Client: Which surface does this nanobody cover on its target, the ribosomal processing cysteine protease Prp from Eubacteriales?

Target sequence: MEQKSRQAVWRVYRSISMLSIQIEWSKEKFELNVVGHAGYAEHGKDIVCAAVSVIVGMLANEIENHEEMYPGQQVEVKSGLAMIHTAYRSKLRANIVFGMVVDALLALEEQYPEYIKILISKTMGVWG

Starting nanobody: QVQLQESGGGLVQSGGSLRLSCAASRNNIILVTMGWYRQAPGNQRELVASIRLSLSTKYVDSVKGRFTISRDIAENTVYLQMNSLNPEDTAVYYCKGTYRRLGESYDYWGKGTQVTVSS

Folding the sequences together gives this model.
């Protein structure tokens, strides 16, 4: 079926429901920002939000339990907002940990494209 | 615009080895999947190996145990170590990278590098 589902744009005004996920990953740092709610189902039954929360929680736990590996870490997780920003000392550990997290989020976006939108970049600054 | 540049192809005798490299142009994106495809004359382009951000890999059966794919995620670089080459591996090898943005996928292809296995 090649026909794309026409998303009802007018529904955005009444009950916007989307997880906006921004990821920056460079040689120096990893930044994950998750804003909003999926709105896949009612509060307490939203499996999309639950899945994202587990993935984000795993990353937060890794960083908090291995602080020496994540200099400058900032972790804030609450309803509707997750911010995990850190440098990292090990390229190998970072590739494994962050790669698993990002792959999992991308798999969710592929399965629930109307509820999750992901932007991944290497750098956000003027310097490249 | 992402541009992919392959290197490392060439002529090698049967039983030999080659290492292919592919790097993305300077840009601000991360390619979520990178891989190698090949096309021999008269055939369709086929997957050889791919690697995801998690470093999970896939290989076509004919190269398992002989080829190894690896990547540097932050540098948008992918490598293919090809050992125990045989004439059936002769093909143009293409680098592929996939970019994901806001639920949409964009594929980028290199221009290809010739691998010729003699004897």
């Amino acid at each position: 079926m090649e026909q794309k589902s026409r998303q009802a744009v007018w529904r955005v005004y009444r009950s916007i429901s989307m997880l906006s996920i921004q990821i920056e990953w460079s040689k120096e740092k990893f930044e994950l920002n998750v804003v909003g709610h999926a709105g896949y189902a009612e509060h307490g039954k939203d499996i999309v939000c639950a899945a994202v929360s587990v993935i984000v929680g795993m990353l937060a736990n890794e960083i908090e339990n291995h602080e020496e590996m994540y200099p400058g870490q900032q972790v804030e997780v609450k309803s509707g907002l997750a911010m995990i920003h850190t440098a990292y000392r090990s390229k190998l550990r970072a590739n494994i940990v962050f790669g698993m997290v990002v792959d999992a989020l991308l798999a969710l976006e592929e399965q629930y494209p109307e509820y999750i939108k992901i932007l991944i970049s290497k750098t956000m600054g003027v310097w490249g | 615009q992402v541009q992919l540049q392959e290197s490392g192809g060439g002529l090698v005798q049967s039983g030999g080895s080659l290492r292919l490299s592919c790097a993305a142009s300077r840009n601000n994106i991360i390619l979520v999947t990178m891989g190698w495809y090949r096309q021999a004359p008269g055939n369709q382009r086929e997957l050889v190996a791919s690697i995801r951000l998690s470093l999970s890999t896939k290989y076509v059966d004919s190269v398992k145990g002989r080829f190894t794919i690896s990547r540097d995620i932050a540098e948008n670089t992918v490598y293919l170590q090809m050992n125990s080459l045989n004439p059936e591996d002769t093909a143009v090898y293409y680098c592929k990278g996939t970019y994901r943005r806001l639920g949409e996928s964009y594929d980028y292809w290199g221009k290809g590098t010739q691998v010729t296995v003699s004897s």

Consultant: It covers a helix face and the neighboring strands. Along the target helix, binder Leu53 rests against Val102, Arg52 and Ser54 engage Asp103, and Arg100 pairs with Glu109. CDR1 and CDR3 reach the target stretch from Lys117 to Lys122, and the framework contributes too. Numbering is sequential along each chain, without an antibody scheme. All structures and binding effects here are computed, and confirming them would take experiments.

Client: The first round swaps binder Arg52→Lys and Ser54→Asn. What happens?

Consultant: The pair is predicted to destabilize the complex severely. Arg52 forms a salt bridge with target Asp103, while Ser54 hydrogen-bonds to it and lies against Met100. The variant has no reliable placement, so neither swap can be singled out.

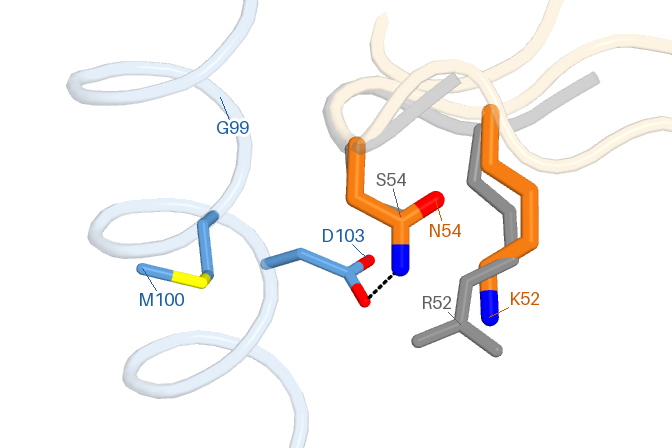
Binder Arg52→Lys and Ser54→Asn near target Gly99, Met100 and Asp103, with old side chains gray, new ones orange and target residues blue. These views use one predicted model apiece and draw its polar contacts as dashes; the discussion ignores those that don't recur across predictions.

Client: What about binder Gly103→Ser alone?

Consultant: It is predicted to destabilize the complex greatly. The glycine backbone hydrogen-bonds to target Glu109, and with serine the binding arrangement becomes uncertain. The starting loop may need a shape that glycine adopts more easily.

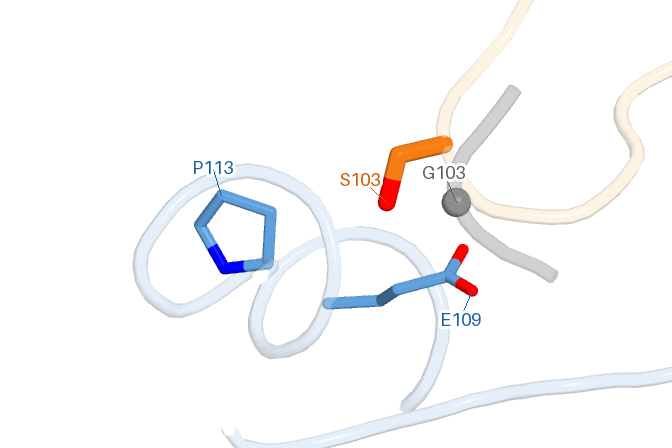
Binder Gly103→Ser beside target Glu109 and Pro113.

Client: And binder Ile29→Gly together with Gly103→Ser?

Consultant: That combination is predicted to stabilize the complex, and it becomes the baseline. Position 29 only grazes the target before and after. Ser103 gives up the Glu109 bond and brushes target Lys117 to Leu119. Binder Ile30 shifts from target Lys122 to Trp25, Leu55 meets Ile96, and the Arg71 backbone bonds to Asn95. Binder Leu102 trades its backbone bond with Ile118 for one with Ile120. Since serine alone fares poorly, Gly29 probably permits this resettling, though it is never tried by itself.

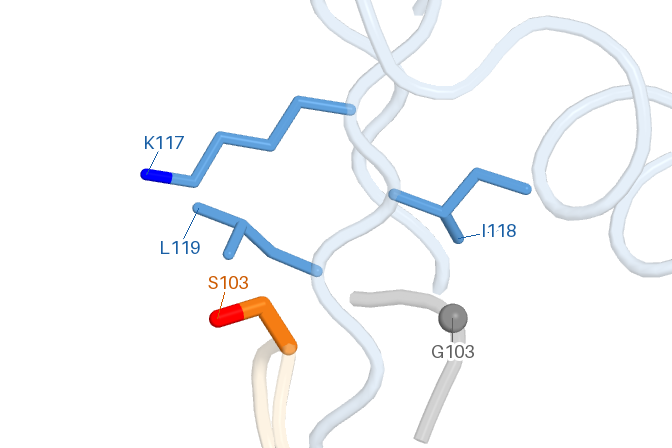
Binder Gly103→Ser near target Lys117, Ile118 and Leu119, with the old binder overlaid on the new pose.

Client: How do binder Gly29→Ile and Ser54→Asn fare?

Consultant: They are predicted to destabilize the complex sharply, leaving no dependable pose. Gly29 merely skims target Lys122, while Ser54 hydrogen-bonds to Asp103. Either swap could be responsible: Ile29 with Ser103 recreates the second round's pairing, and Asn54 features in the first.

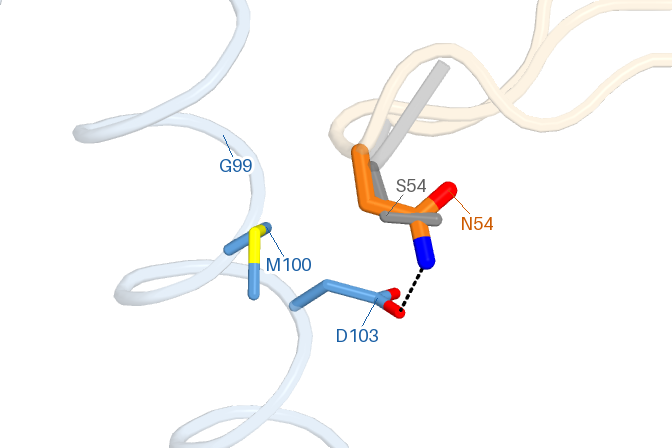
Binder Ser54→Asn near target Gly99, Met100 and Asp103.

Client: What does binder Leu53→Phe do?

Consultant: This swap is predicted to destabilize the complex heavily. Leucine nestles against target Gly99, Val102 and Asp103, and the phenylalanine variant cannot be placed with confidence. A rigid ring probably does not fit so close to the helix.

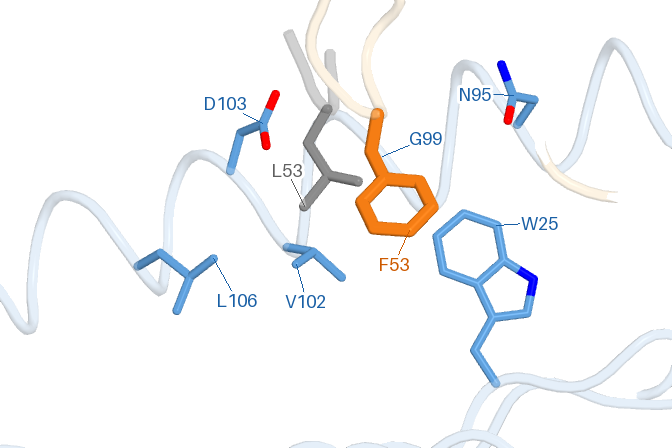
Binder Leu53→Phe among target Trp25, Asn95, Gly99, Val102, Asp103 and Leu106.

Client: Next come binder Arg100→Ile and Arg101→Ile.

Consultant: Together they are predicted to destabilize the complex severely, and the pose becomes unclear. Arg100 forms a salt bridge with target Glu109, hydrogen-bonds to the Ile118 backbone and leans on Ile120, which Arg101 hardly reaches. Isoleucine cannot supply those polar bonds, making position 100 the likelier cause.

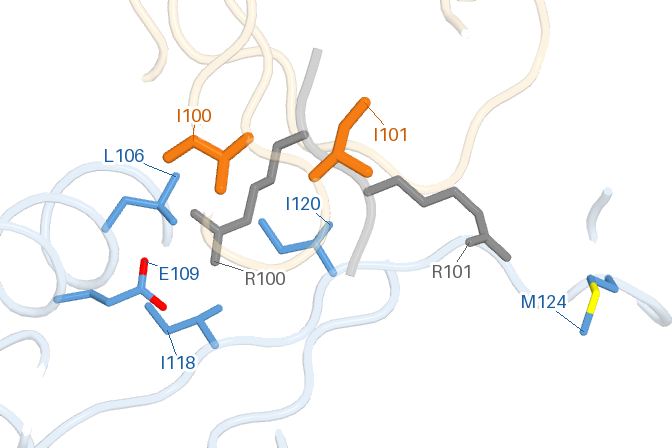
Binder Arg100→Ile and Arg101→Ile overlaid on the earlier pose, with target Leu106, Glu109, Ile118, Ile120 and Met124.

Client: What about binder Asn28→Tyr with Arg100→Ser?

Consultant: Those are predicted to destabilize the complex greatly, with no trustworthy placement. Asn28 shares a backbone hydrogen bond with target Lys122. Serine lacks the charge and reach that let Arg100 link target Glu109 and Ile118, although the tyrosine could also contribute.

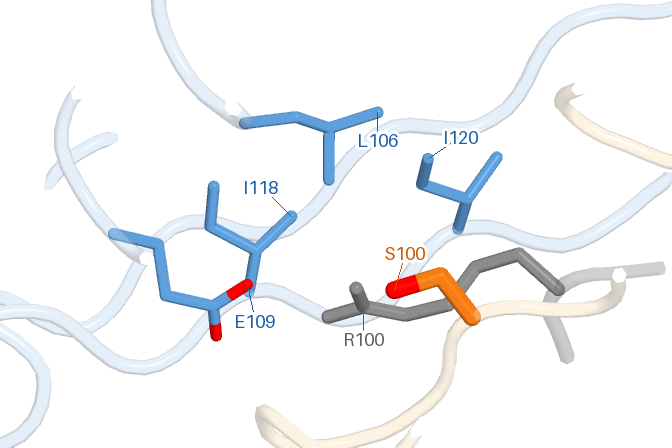
Binder Arg100→Ser near target Leu106, Glu109, Ile118 and Ile120.

Client: And binder Ser54→Tyr?

Consultant: Tyrosine is predicted to destabilize the complex by a wide margin. It still touches target Met100 and Asp103 but loses serine's hydrogen bond to Asp103. Binder Leu55 also leaves target Ile96, and Arg71 releases Asn95, suggesting that the bulk displaces its neighbors.

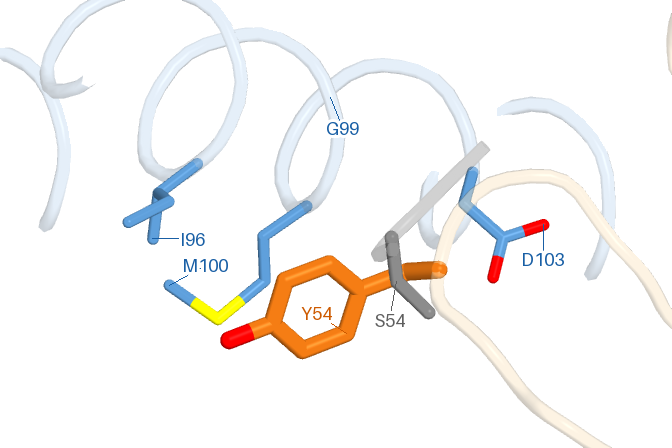
Binder Ser54→Tyr against target Ile96, Gly99, Met100 and Asp103.

Client: How does binder Leu102→Arg turn out?

Consultant: It is predicted to destabilize the complex. The backbone bond with target Ile120 survives, while binder Arg71 loses its bond to Asn95. The local contacts don't explain the outcome, though a charge may sit poorly beside this largely hydrophobic strand.

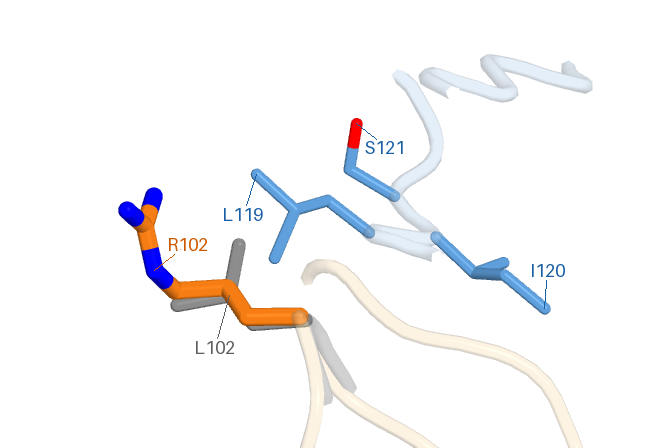
Binder Leu102→Arg alongside target Leu119, Ile120 and Ser121.

Client: Now binder Leu31→Phe with Arg52→Lys?

Consultant: These swaps are predicted to stabilize the complex, so both join the baseline. Neither residue at position 31 touches the target steadily. Lys52 drops arginine's salt bridge with target Asp103, and binder Ser54 loses its hydrogen bond there. The contacts don't account for the gain, and neither swap can claim it alone. It does cast more suspicion on Asn54 in the first round.

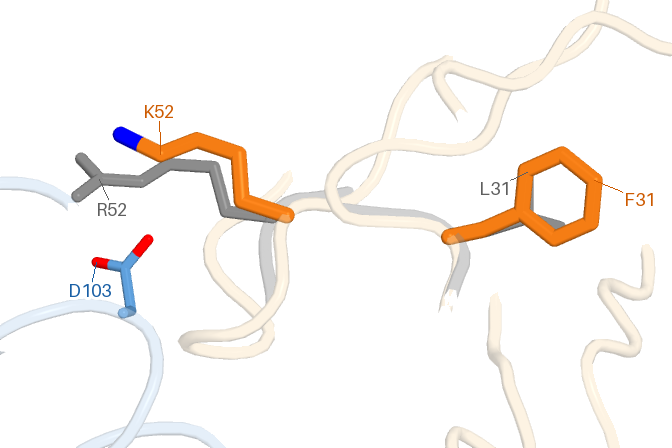
Binder Leu31→Phe and Arg52→Lys, with target Asp103.

Client: What follows from binder Asn28→Tyr and Ser103→Gly?

Consultant: The pair is predicted to destabilize the complex sharply, and no convincing pose emerges. In this baseline, Asn28 only brushes target Ser121 and Lys122, and Ser103 skims Ile118 and Leu119. Such light contacts explain little, though both variants carrying Tyr28 fare badly.

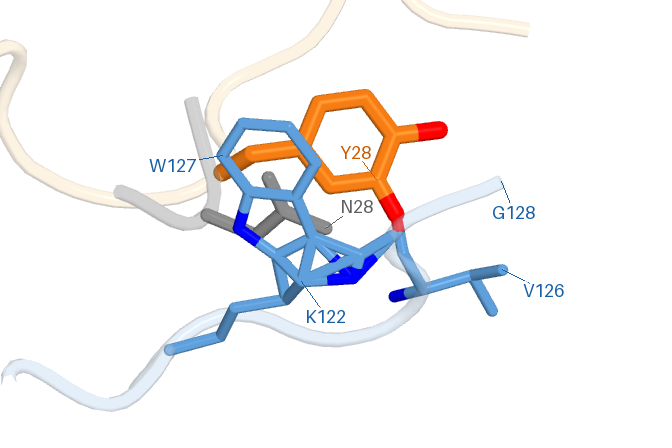
Binder Asn28→Tyr near target Lys122, Val126, Trp127 and Gly128.

Client: And binder Arg101→Asp with Ser103→Gly?

Consultant: They are predicted to destabilize the complex. Where Arg101 grazes target Ile120, Asp101 forms a salt bridge with Arg6, while Gly103 stays loosely near the strand. Binder Ser54 gains contact with target Met100, but Asn27 leaves Lys122 and Arg71 releases Asn95. The new charge pair apparently does not offset the rearrangement.

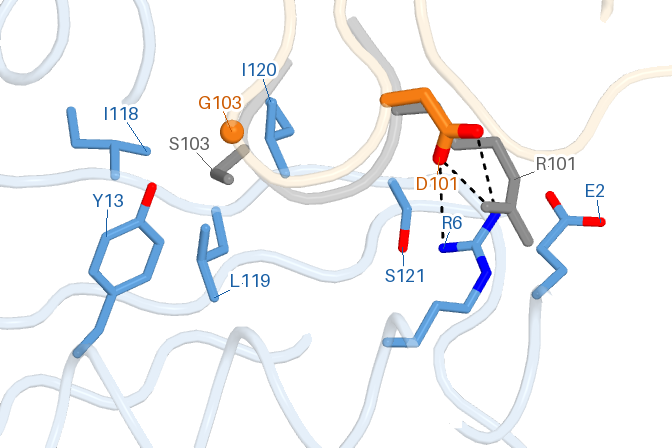
Binder Arg101→Asp and Ser103→Gly, with the old binder overlaid on the new pose, near target Glu2, Arg6, Tyr13 and Ile118 to Ser121.

Client: What about binder Ile30→Lys and Ser54→Gly?

Consultant: That combination is predicted to destabilize the complex heavily, leaving its geometry unresolved. Ile30 sits against target Trp25 and Ile120, a greasy patch that probably disfavors lysine's charge. Glycine also removes the side chain that rests by target Asp103, so the blame may be shared.

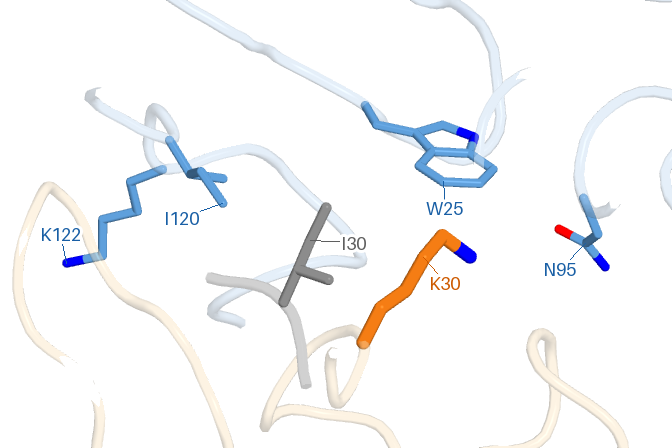
Binder Ile30→Lys near target Trp25, Asn95, Ile120 and Lys122.

Client: How does binder Arg101→Leu do?

Consultant: Leucine is predicted to stabilize the complex and enters the baseline. Arginine scarcely touches target Ile120, whereas leucine settles against Ser121 and Trp127. Binder Leu102 now meets target Leu119, Asn28 bonds to the Thr123 backbone, and Glu75 pairs with Lys27, although binder Asn27 and Ala74 lose contacts. Covering the tryptophan ring with a nonpolar side chain plausibly drives the gain.

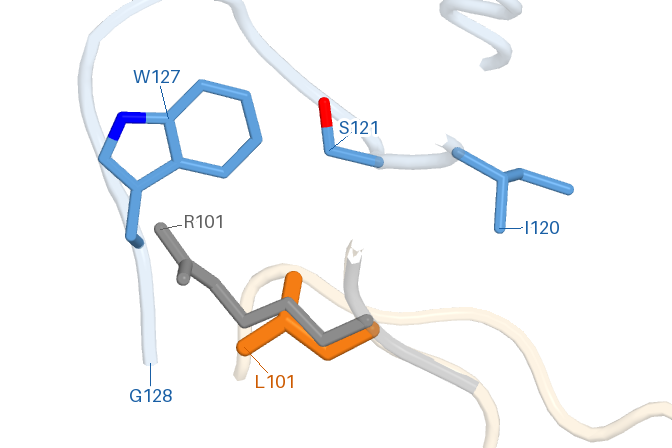
Binder Arg101→Leu near target Ile120, Ser121, Trp127 and Gly128.

Client: And binder Leu53→Ile with Leu102→Ile?

Consultant: These are predicted to destabilize the complex. Ile53 keeps target Val102 and Asp103 and adds Trp25. Ile102 retains Leu119, Trp127 and the backbone bond with Ile120, but binder Arg71 loses its bond to Asn95. Branching nearer the backbone may subtly alter the fit, though the contacts offer no clear cause.

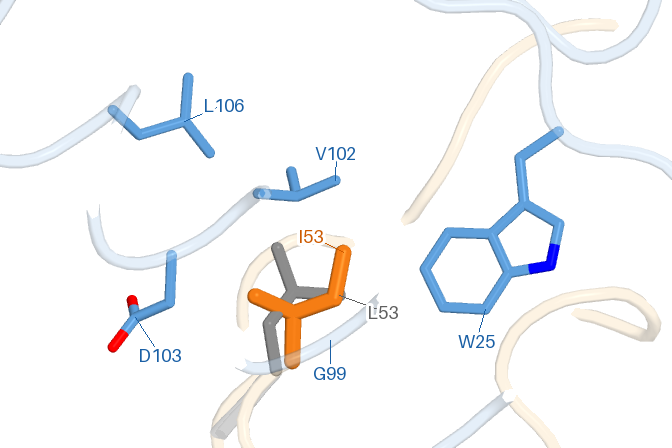
Binder Leu53→Ile among target Trp25, Gly99, Val102, Asp103 and Leu106.

Client: What happens with binder Ile30→Val and Leu102→Glu?

Consultant: They are predicted to destabilize the complex greatly. The shorter valine keeps target Ile120 but misses Trp25. Glutamate preserves the backbone bond with Ile120 yet loses Leu119 and Trp127. Binder Lys52 and Ser54 gain contacts with target Asp103, while Asn28, Leu53 and Leu55 shed some of theirs. Lost hydrophobic packing at either swapped position could explain the result.

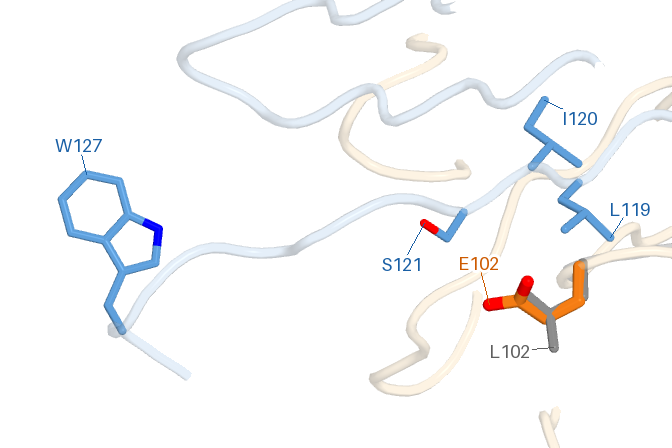
Binder Leu102→Glu near target Leu119, Ile120, Ser121 and Trp127.

Client: Which design is best overall?

Consultant: The one carrying Ile29→Gly, Leu31→Phe, Arg52→Lys, Arg101→Leu and Gly103→Ser. Together these swaps are predicted to stabilize the complex greatly relative to the start, with a confidently modelled interface.

Final nanobody: QVQLQESGGGLVQSGGSLRLSCAASRNNGIFVTMGWYRQAPGNQRELVASIKLSLSTKYVDSVKGRFTISRDIAENTVYLQMNSLNPEDTAVYYCKGTYRLLSESYDYWGKGTQVTVSS

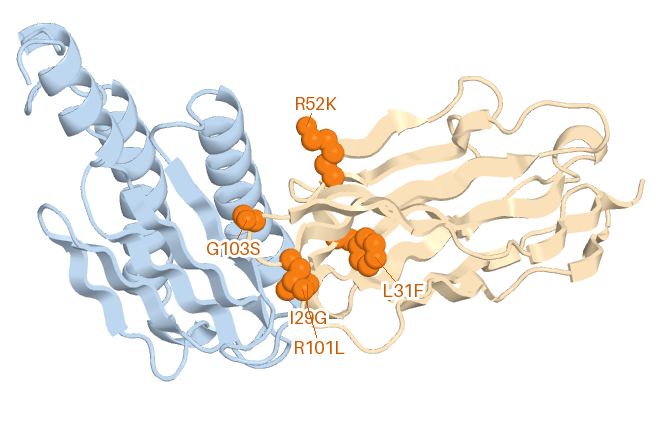
The whole final complex, with the target pale blue, the binder pale orange and side chains that differ from the start as orange spheres.

Client: So what does this target want from a binder?

Consultant: The predictions favor nonpolar packing framed by well-placed polar bonds. On the binder, that means Ile30 against target Trp25 and Ile120, Leu53 against Val102, and leucines at 101 and 102 covering Trp127 and Leu119. Binder Arg100 links target Glu109 to the Ile118 backbone, while Asn28 bonds with Lys122 and Thr123. A small serine suits binder position 54, and Gly29 appears to accommodate Ser103. The framework matters too, with Arg71 and Ile73 at target Asn95, Asp72 at Lys91 and Glu75 at Lys27.

The predictions disfavor aromatic rings at binder positions 53 and 54 and charge at 102. With less certainty, since these swaps come in pairs, they also disfavor Tyr28, Asn54, a charged or shorter residue at 30, and replacing Arg100. Salt bridges alone are a poor guide: one design improves while losing one, and another worsens while gaining one.